Mutating a minibinder against a DUF4402 domain-containing protein

The target was a DUF4402 domain-containing protein from Sphingomicrobium, possibly a single domain of it.

Target sequence: MNRLFTLLTALLGAALLAGAPTSAHAQQVTKNAKVKVNIKKPLVITLVQDLEMGNIVLPTGPGSHTVTLAQDGTLTCPAALTCSGVVQPAAYNLTGSHKQSATIQAPDFDLVNAATGDAIRFYPDAPATVQLPNSGNRGVDFNVGGSITIPSTAEGAYEGTITIIADYE

Starting minibinder: FREIMEELARFAEALKKVKEMKELERFAKALFKFKQEALKSLNGEERKVFYAGYQRVQKEMRELQKKLEAQQ

Here is the predicted structure of the unmutated complex.
Amino acid sequence: MNRLFTLLTALLGAALLAGAPTSAHAQQVTKNAKVKVNIKKPLVITLVQDLEMGNIVLPTGPGSHTVTLAQDGTLTCPAALTCSGVVQPAAYNLTGSHKQSATIQAPDFDLVNAATGDAIRFYPDAPATVQLPNSGNRGVDFNVGGSITIPSTAEGAYEGTITIIADYE
Amino acid sequence: FREIMEELARFAEALKKVKEMKELERFAKALFKFKQEALKSLNGEERKVFYAGYQRVQKEMRELQKKLEAQQ
Repeated sequence: MNRLFTLLTALLGAALLAGAPTSAHAQQVTKNAKVKVNIKKPLVITLVQDLEMGNIVLPTGPGSHTVTLAQDGTLTCPAALTCSGVVQPAAYNLTGSHKQSATIQAPDFDLVNAATGDAIRFYPDAPATVQLPNSGNRGVDFNVGGSITIPSTAEGAYEGTITIIADYE
Repeated sequence: FREIMEELARFAEALKKVKEMKELERFAKALFKFKQEALKSLNGEERKVFYAGYQRVQKEMRELQKKLEAQQ
């Protein structure tokens, strides 16, 4: 009786331990999600040169005259005007992430005669987009021209500031 | 690069000899065309050195323009 009971108790104890699931090899469940991030260098604009429209002599009489400076530095001077002096577009360098495209915005603004407070509207002509090259340190160079329409009453020196806004496309 | 910087130095010296607005007009056109051409062959570091020199010439040119305009 005691030896049979002892054997039954030992067998039941061993069966309980042997009956534990072989979950030591339980299959691991794995799920993967991708992590994505796009990182770009900051856009940096450097001014290389100011825009110069030169000197303009108006004809006598009423009417307005439009003078246009191209991005390549070509001045369109109406035959009725005399255009002279230093003429050049504004020039900039833009650095950022290589092979990226950037939009350029240059809002119109007033040229102001500081002596009189008179104003002439300036309409910048900038490239709509620029392509940053493979050479990240070189950046991309671009020019900004523009146009003015000069009233017959205009006189003196006019100045203003071009705002350049660049954004990654 | 060295040839471009030597040419820039020649522009700086030529500017000192400009006496009239018409000469300054020709100088400004030539200087701009030179810059456009030079930028085609400069790397990023060379470009920074070039621009520093170019901007000095630009400043002197603007100062001379103001002087010549005051004499008219």

All structures and binding changes described here were predicted by computation, and none was observed experimentally.

1. G44D and A52E, in helix 3 of the starting binder, had a negative predicted effect. G44 had only grazed target loop residues N137 and R138, whereas D44 lay against both and hydrogen-bonded to target S135 and the R138 backbone. Binder position 52 made no stable contact either way, and binder Y54 lost its packing against target Q49. The added contacts did not explain the decline. The starting design remained the template.

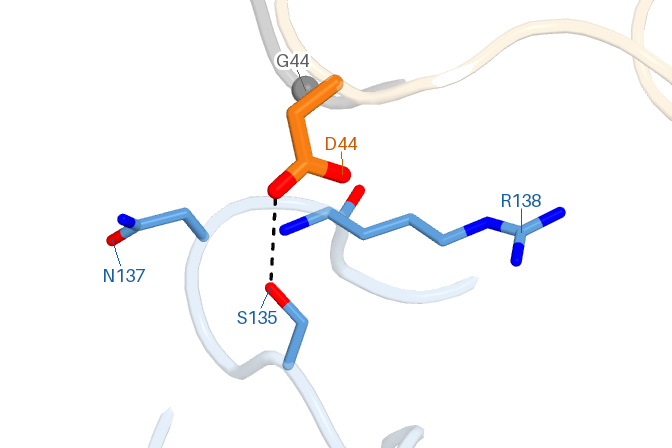
G44D, with the old side chain in gray, the new one in orange, and target S135, N137 and R138 in blue. Here and below, any dashes link polar atoms that lie close in one sampled model; the text goes by what most predictions agree on, which may be fewer bonds.

2. L24V and F32H, in helix 2, were strongly disfavored by the calculation and were dropped. In the template, L24 rested on target V86, and F32 lay against target Q49, D72, P89 and N143. The variant could not be placed reliably on the target. A shorter side chain and a smaller, more polar ring may have weakened both patches, though their effects could not be separated.

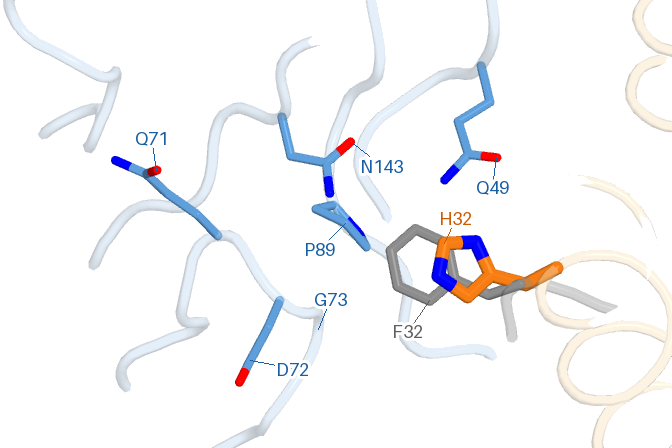
F32H beside target Q49, D72, P89 and N143.

3. For Y54T and E69Y, in helix 3, the predicted effect was strongly negative. Y54 had covered target strand residues V48 and Q49 and hydrogen-bonded to Q49, while E69 had hydrogen-bonded to target N55. No dependable binding mode emerged for the variant. Threonine probably lacked the reach and surface of tyrosine, but either mutation could have been responsible. The template stayed as it was.

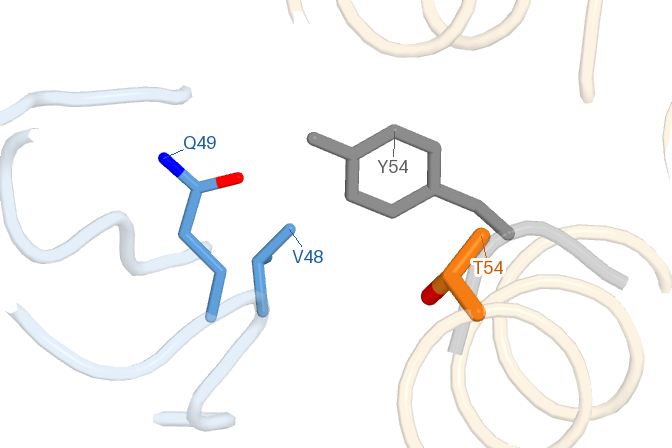
Y54T with target V48 and Q49.

4. M61R and R62K, in helix 3, were favored by the calculation. R61 kept methionine's contact with target V86 and added a salt bridge to target E52, while K62 preserved the salt bridge to target D50. Arginine seemed to suit a site where a nonpolar residue lay near an acidic loop, since it offers both a hydrocarbon stem and a positive tip. Although some packing against target G85 and Q49 was lost elsewhere, both mutations entered the template.

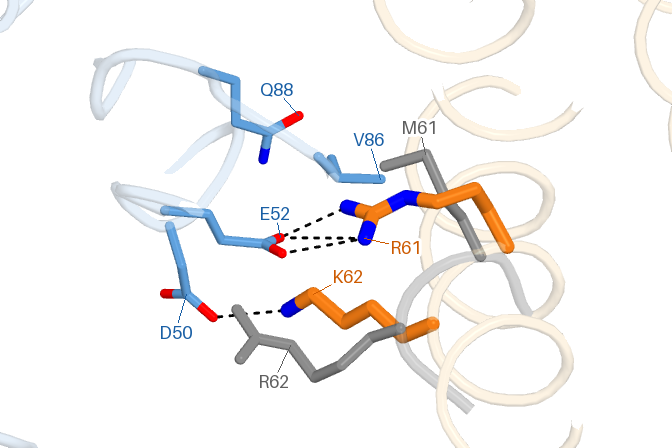
M61R and R62K with target D50, E52, V86 and Q88.

5. E25N in helix 2 and R47N in helix 3 together had a negative predicted effect, and neither was kept. N25 still touched target G85, but its hydrogen bond moved from the backbone of G85 to that of V86. N47 stayed against target R138, removing a close approach of positive charges but also the salt bridge to target D141. That bridge may have been worth more than the repulsion cost. Binder L24 also lost contact with target V86.

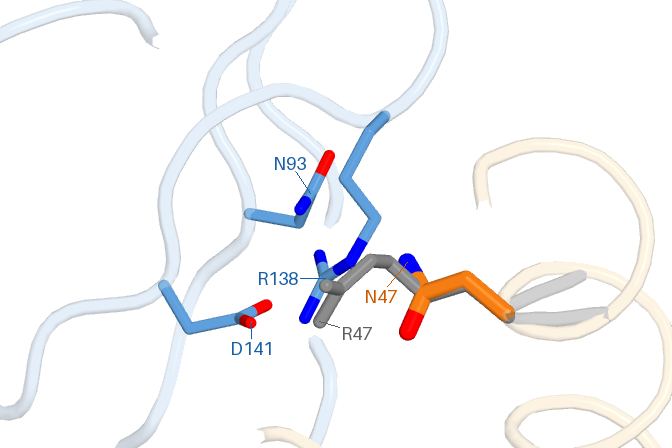
R47N near target N93, R138 and D141.

6. F32M and Q36N, in helix 2, were about neutral in the calculation. M32 traded the ring's contacts with target Q49, D72, P89 and N143 for packing against target Q88. N36 lost the faint contact that Q36 had with target N143, and binder L24 and L39 lost their packing too. The contacts did not explain why these losses cost so little. The template was retained.

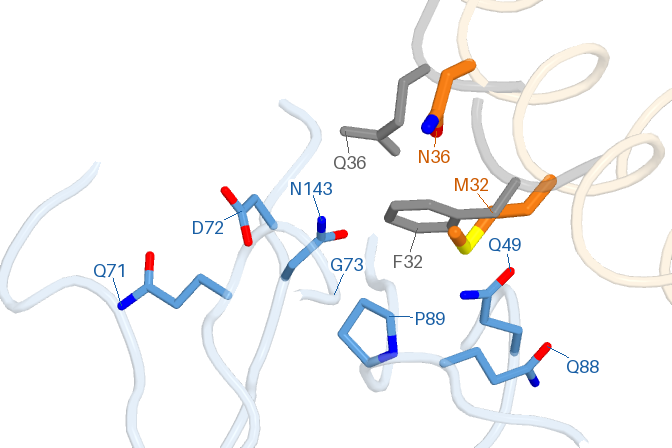
F32M and Q36N with target Q49, D72, Q88, P89 and N143.

7. K35L, in helix 2, had a positive predicted effect and joined the template. Lysine had only brushed target V48, Q49, A91 and N143, whereas leucine settled against V48. A nonpolar side chain was probably a better match for this strand valine than a charged one. Binder Q36 and Q58 gained hydrogen bonds to target N143 and Q49, respectively, while binder Y51 and Q55 lost theirs to target D141 and the V48 backbone.

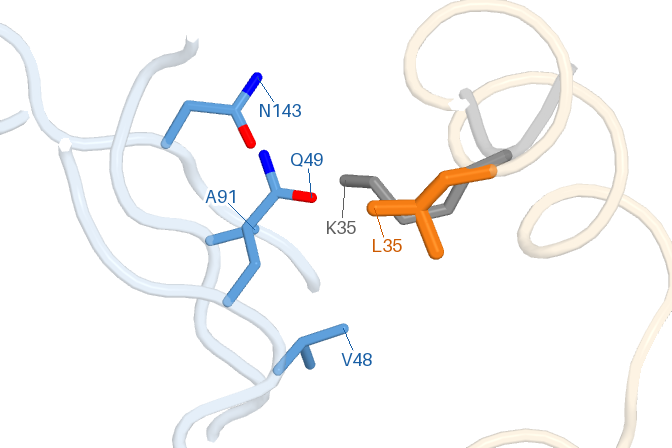
K35L beside target V48, Q49, A91 and N143.

8. E25S, in helix 2, left predicted binding about unchanged and was not adopted. Like glutamate, serine lay against target G85 and hydrogen-bonded to its backbone. This suggested that the position needed neither length nor negative charge, as a small hydroxyl could serve the same backbone partner.

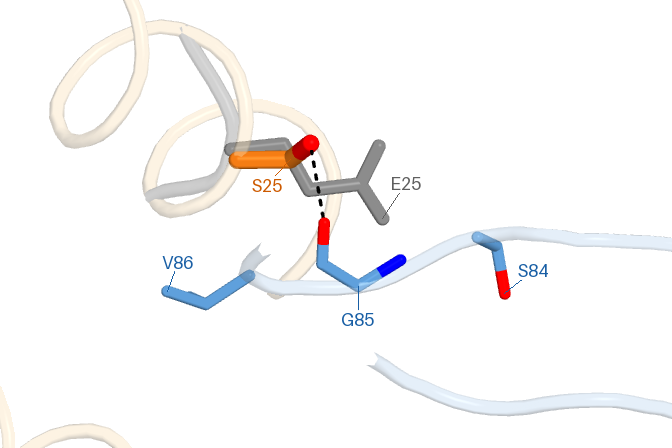
E25S with target S84, G85 and V86.

9. F32Y and L39G, in helix 2, were disfavored by the calculation, so the template stood. Y32 stayed against target D72 and P89 and formed hydrogen bonds to target N143 and the D72 backbone. G39 kept little of leucine's contact with target D141. Glycine removes packing surface and tends to destabilize helices, which may have outweighed the new bonds, but this round did not isolate it.

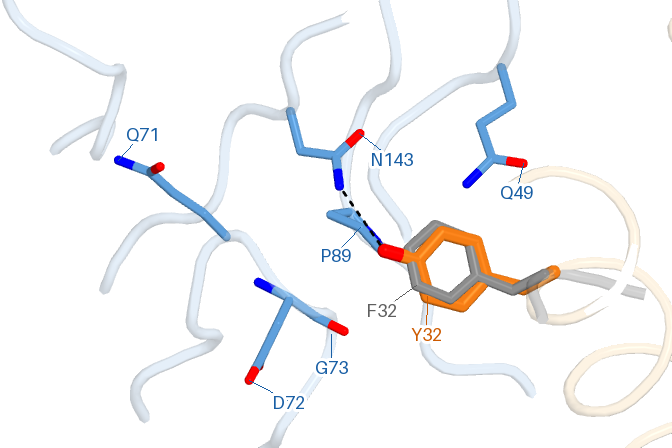
F32Y among target Q49, D72, P89 and N143.

10. For V49I, in helix 3, the predicted effect was roughly neutral. Neither valine nor isoleucine made lasting contact with the target, so the extra carbon apparently had little to act on. Binder F32 and Q36 lost their contacts with target N143 at no evident cost. The template kept valine.

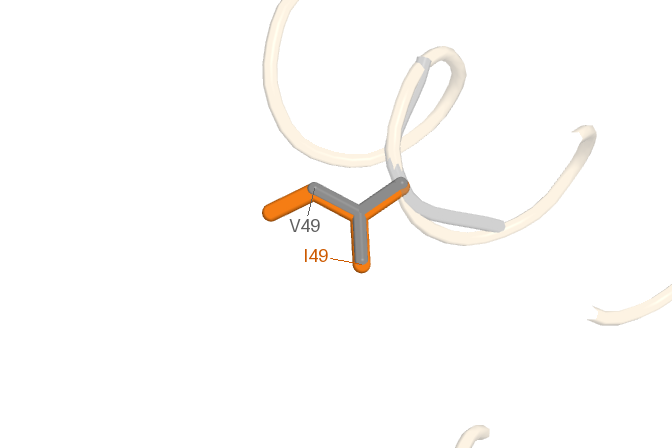
V49I, with no target residue near enough to be drawn.

11. F32W in helix 2 and Y51R in helix 3 were neither favored nor disfavored by the calculation. W32 kept the contacts with target D72, P89 and N143, reached target Q49 and hydrogen-bonded to the D72 backbone. R51 still touched target T46 but lost tyrosine's contact with target V48. A gain at one site may have offset a loss at the other, or both may have mattered little. Neither was carried forward.

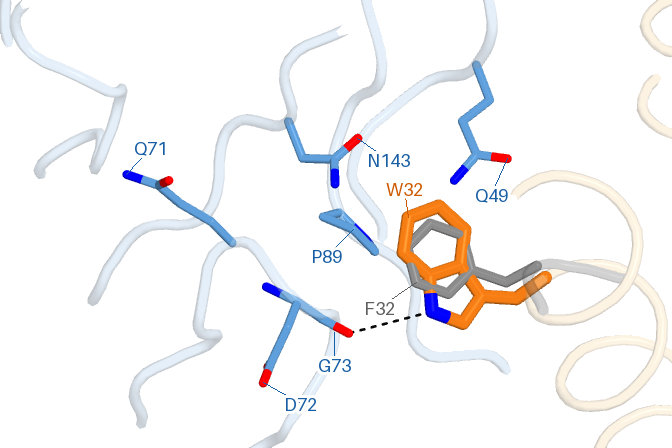
F32W with target Q49, D72, P89 and N143.

12. R61L, in helix 3, had a negative predicted effect, and arginine stayed in the template. Leucine maintained the packing against target V86 but could not form the salt bridge to target E52. Since methionine had also offered packing alone, this single mutation supported the inference that the charge pair contributed to the gain in round 4.

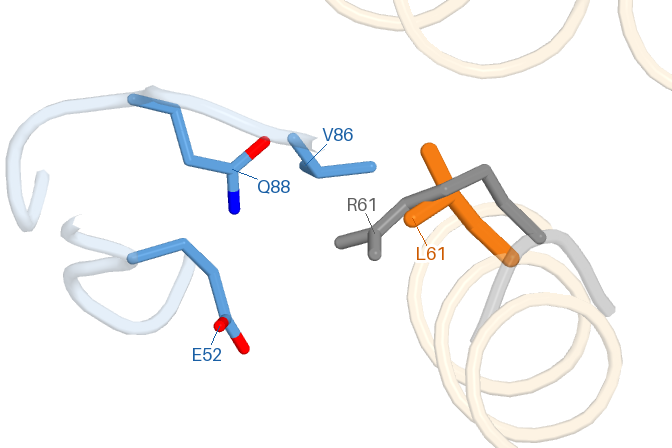
R61L near target E52, V86 and Q88.

13. With A52P and Q55F, in helix 3, the predicted effect was positive, and both passed into the template. Q55 had hydrogen-bonded to the backbone of target L47. F55 instead lay against target V48, joining binder L35, Y51 and Y54 around that valine. Fuller burial of V48 was a plausible cause. P52, like alanine, had no stable target contact, but proline can bend a helix, so its share remained unknown.

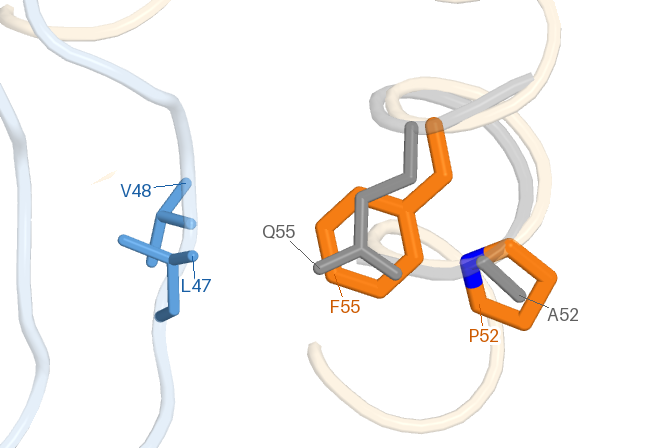
Q55F and A52P with target L47 and V48.

14. L35V in helix 2 and G44N in helix 3 were heavily disfavored by the calculation and were discarded. V35 scarcely reached target V48, while N44 made closer contact with target N137 than glycine had. Hydrogen bonds from the binder L39 backbone to target R138 and from binder Q58 to target Q49 disappeared. Valine, shorter than leucine and less suited to helices, may have loosened the cluster around V48, although N44 could also have contributed.

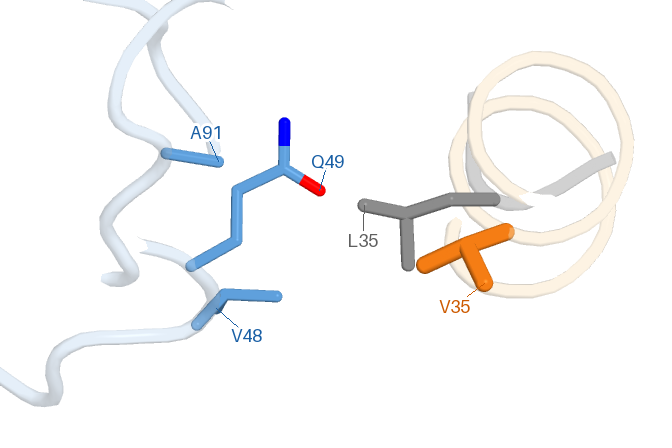
L35V beside target V48, Q49 and A91.

15. L39T in helix 2 and Q58E in helix 3 had a large negative predicted effect, leaving the template unchanged. T39 only skimmed target R138 and D141, where L39 had supplied a backbone hydrogen bond and packing, respectively. E58 kept the hydrogen bond to target Q88, lost the one to target Q49 and put a negative charge near target E52. Both the repulsion and the lost contacts were plausible causes.

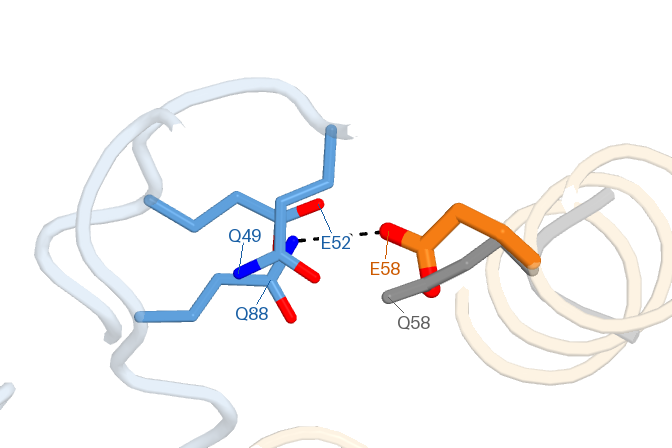
Q58E with target Q49, E52 and Q88.

16. For E25V in helix 2 and G44E in helix 3, the predicted effect was strongly negative, and both were set aside. E25 had touched target S84 and G85 and hydrogen-bonded to the G85 backbone, while G44 lay at the fringe of target N137 and R138. The variant had no reliable placement, so its contacts were unknown. Valine's side chain cannot make the hydrogen bond that glutamate and serine shared, which may have mattered, but replacing G44 had also accompanied the declines in rounds 1 and 14.

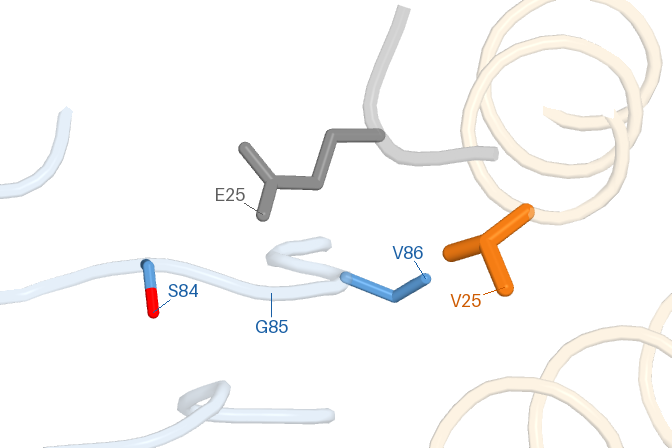
E25V, with the variant laid onto the earlier design's pose, beside target S84, G85 and V86.

17. L35K, which restored the starting residue in helix 2, was strongly disfavored by the calculation. Lysine still lay against target V48 and added a hydrogen bond to target Q49, but binder Q58 lost its own bond to Q49, as did binder Q36 to target N143. The likely cost was holding a charge beside a nonpolar cluster, consistent with round 7. The template kept leucine.

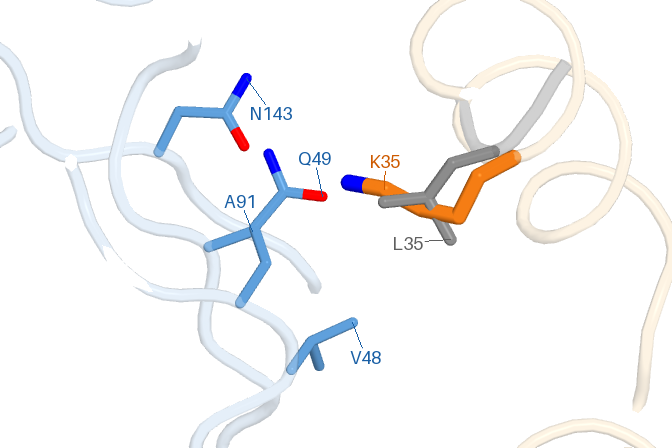
L35K with target V48, Q49, A91 and N143.

The best design overall came from round 13 and carried K35L, A52P, Q55F, M61R and R62K. The calculation favored it strongly over the start, and its interface was predicted with confidence.

Final minibinder: FREIMEELARFAEALKKVKEMKELERFAKALFKFLQEALKSLNGEERKVFYPGYFRVQKERKELQKKLEAQQ

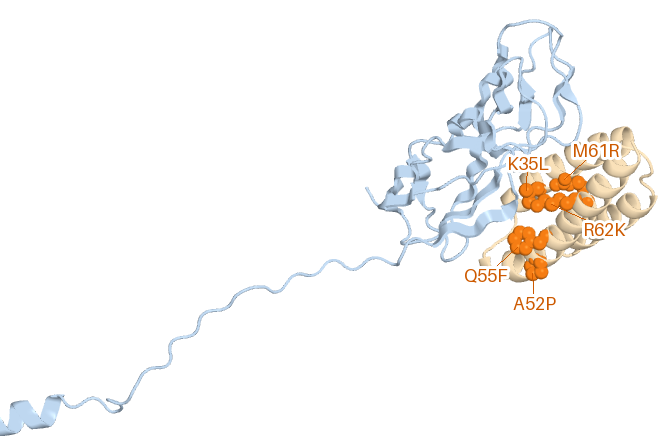
The whole final complex, with the target in pale blue, the binder in pale orange and the side chains that differ from the start as orange spheres.

Against this target, the predictions favored nonpolar cover for strand residue V48, supplied by binder L35, Y51, Y54 and F55. The evidence was cleanest at position 35, where leucine was preferred to lysine in both directions. They also favored positive side chains facing the acidic loop, with binder R61 paired to target E52 and K62 to target D50. Around these, binder L24, A28, R61 and Q65 enclosed target V86, neutral Q58 hydrogen-bonded to target Q49 and Q88, and L39 and R47 engaged target D141. Binder position 25 accepted glutamate or serine as a partner for the target G85 backbone, and position 32 tolerated methionine or tryptophan within paired mutations.

The clearest things to avoid, by these predictions, were lysine at binder position 35 and loss of the positive charge at 61. Paired mutations argued less directly against an acid at 58, valine at 25, histidine at 32, shorter side chains at 24, 35, 39, 47 or 54, and replacement of G44. Extra hydrogen bonds alone did not ensure better predicted binding.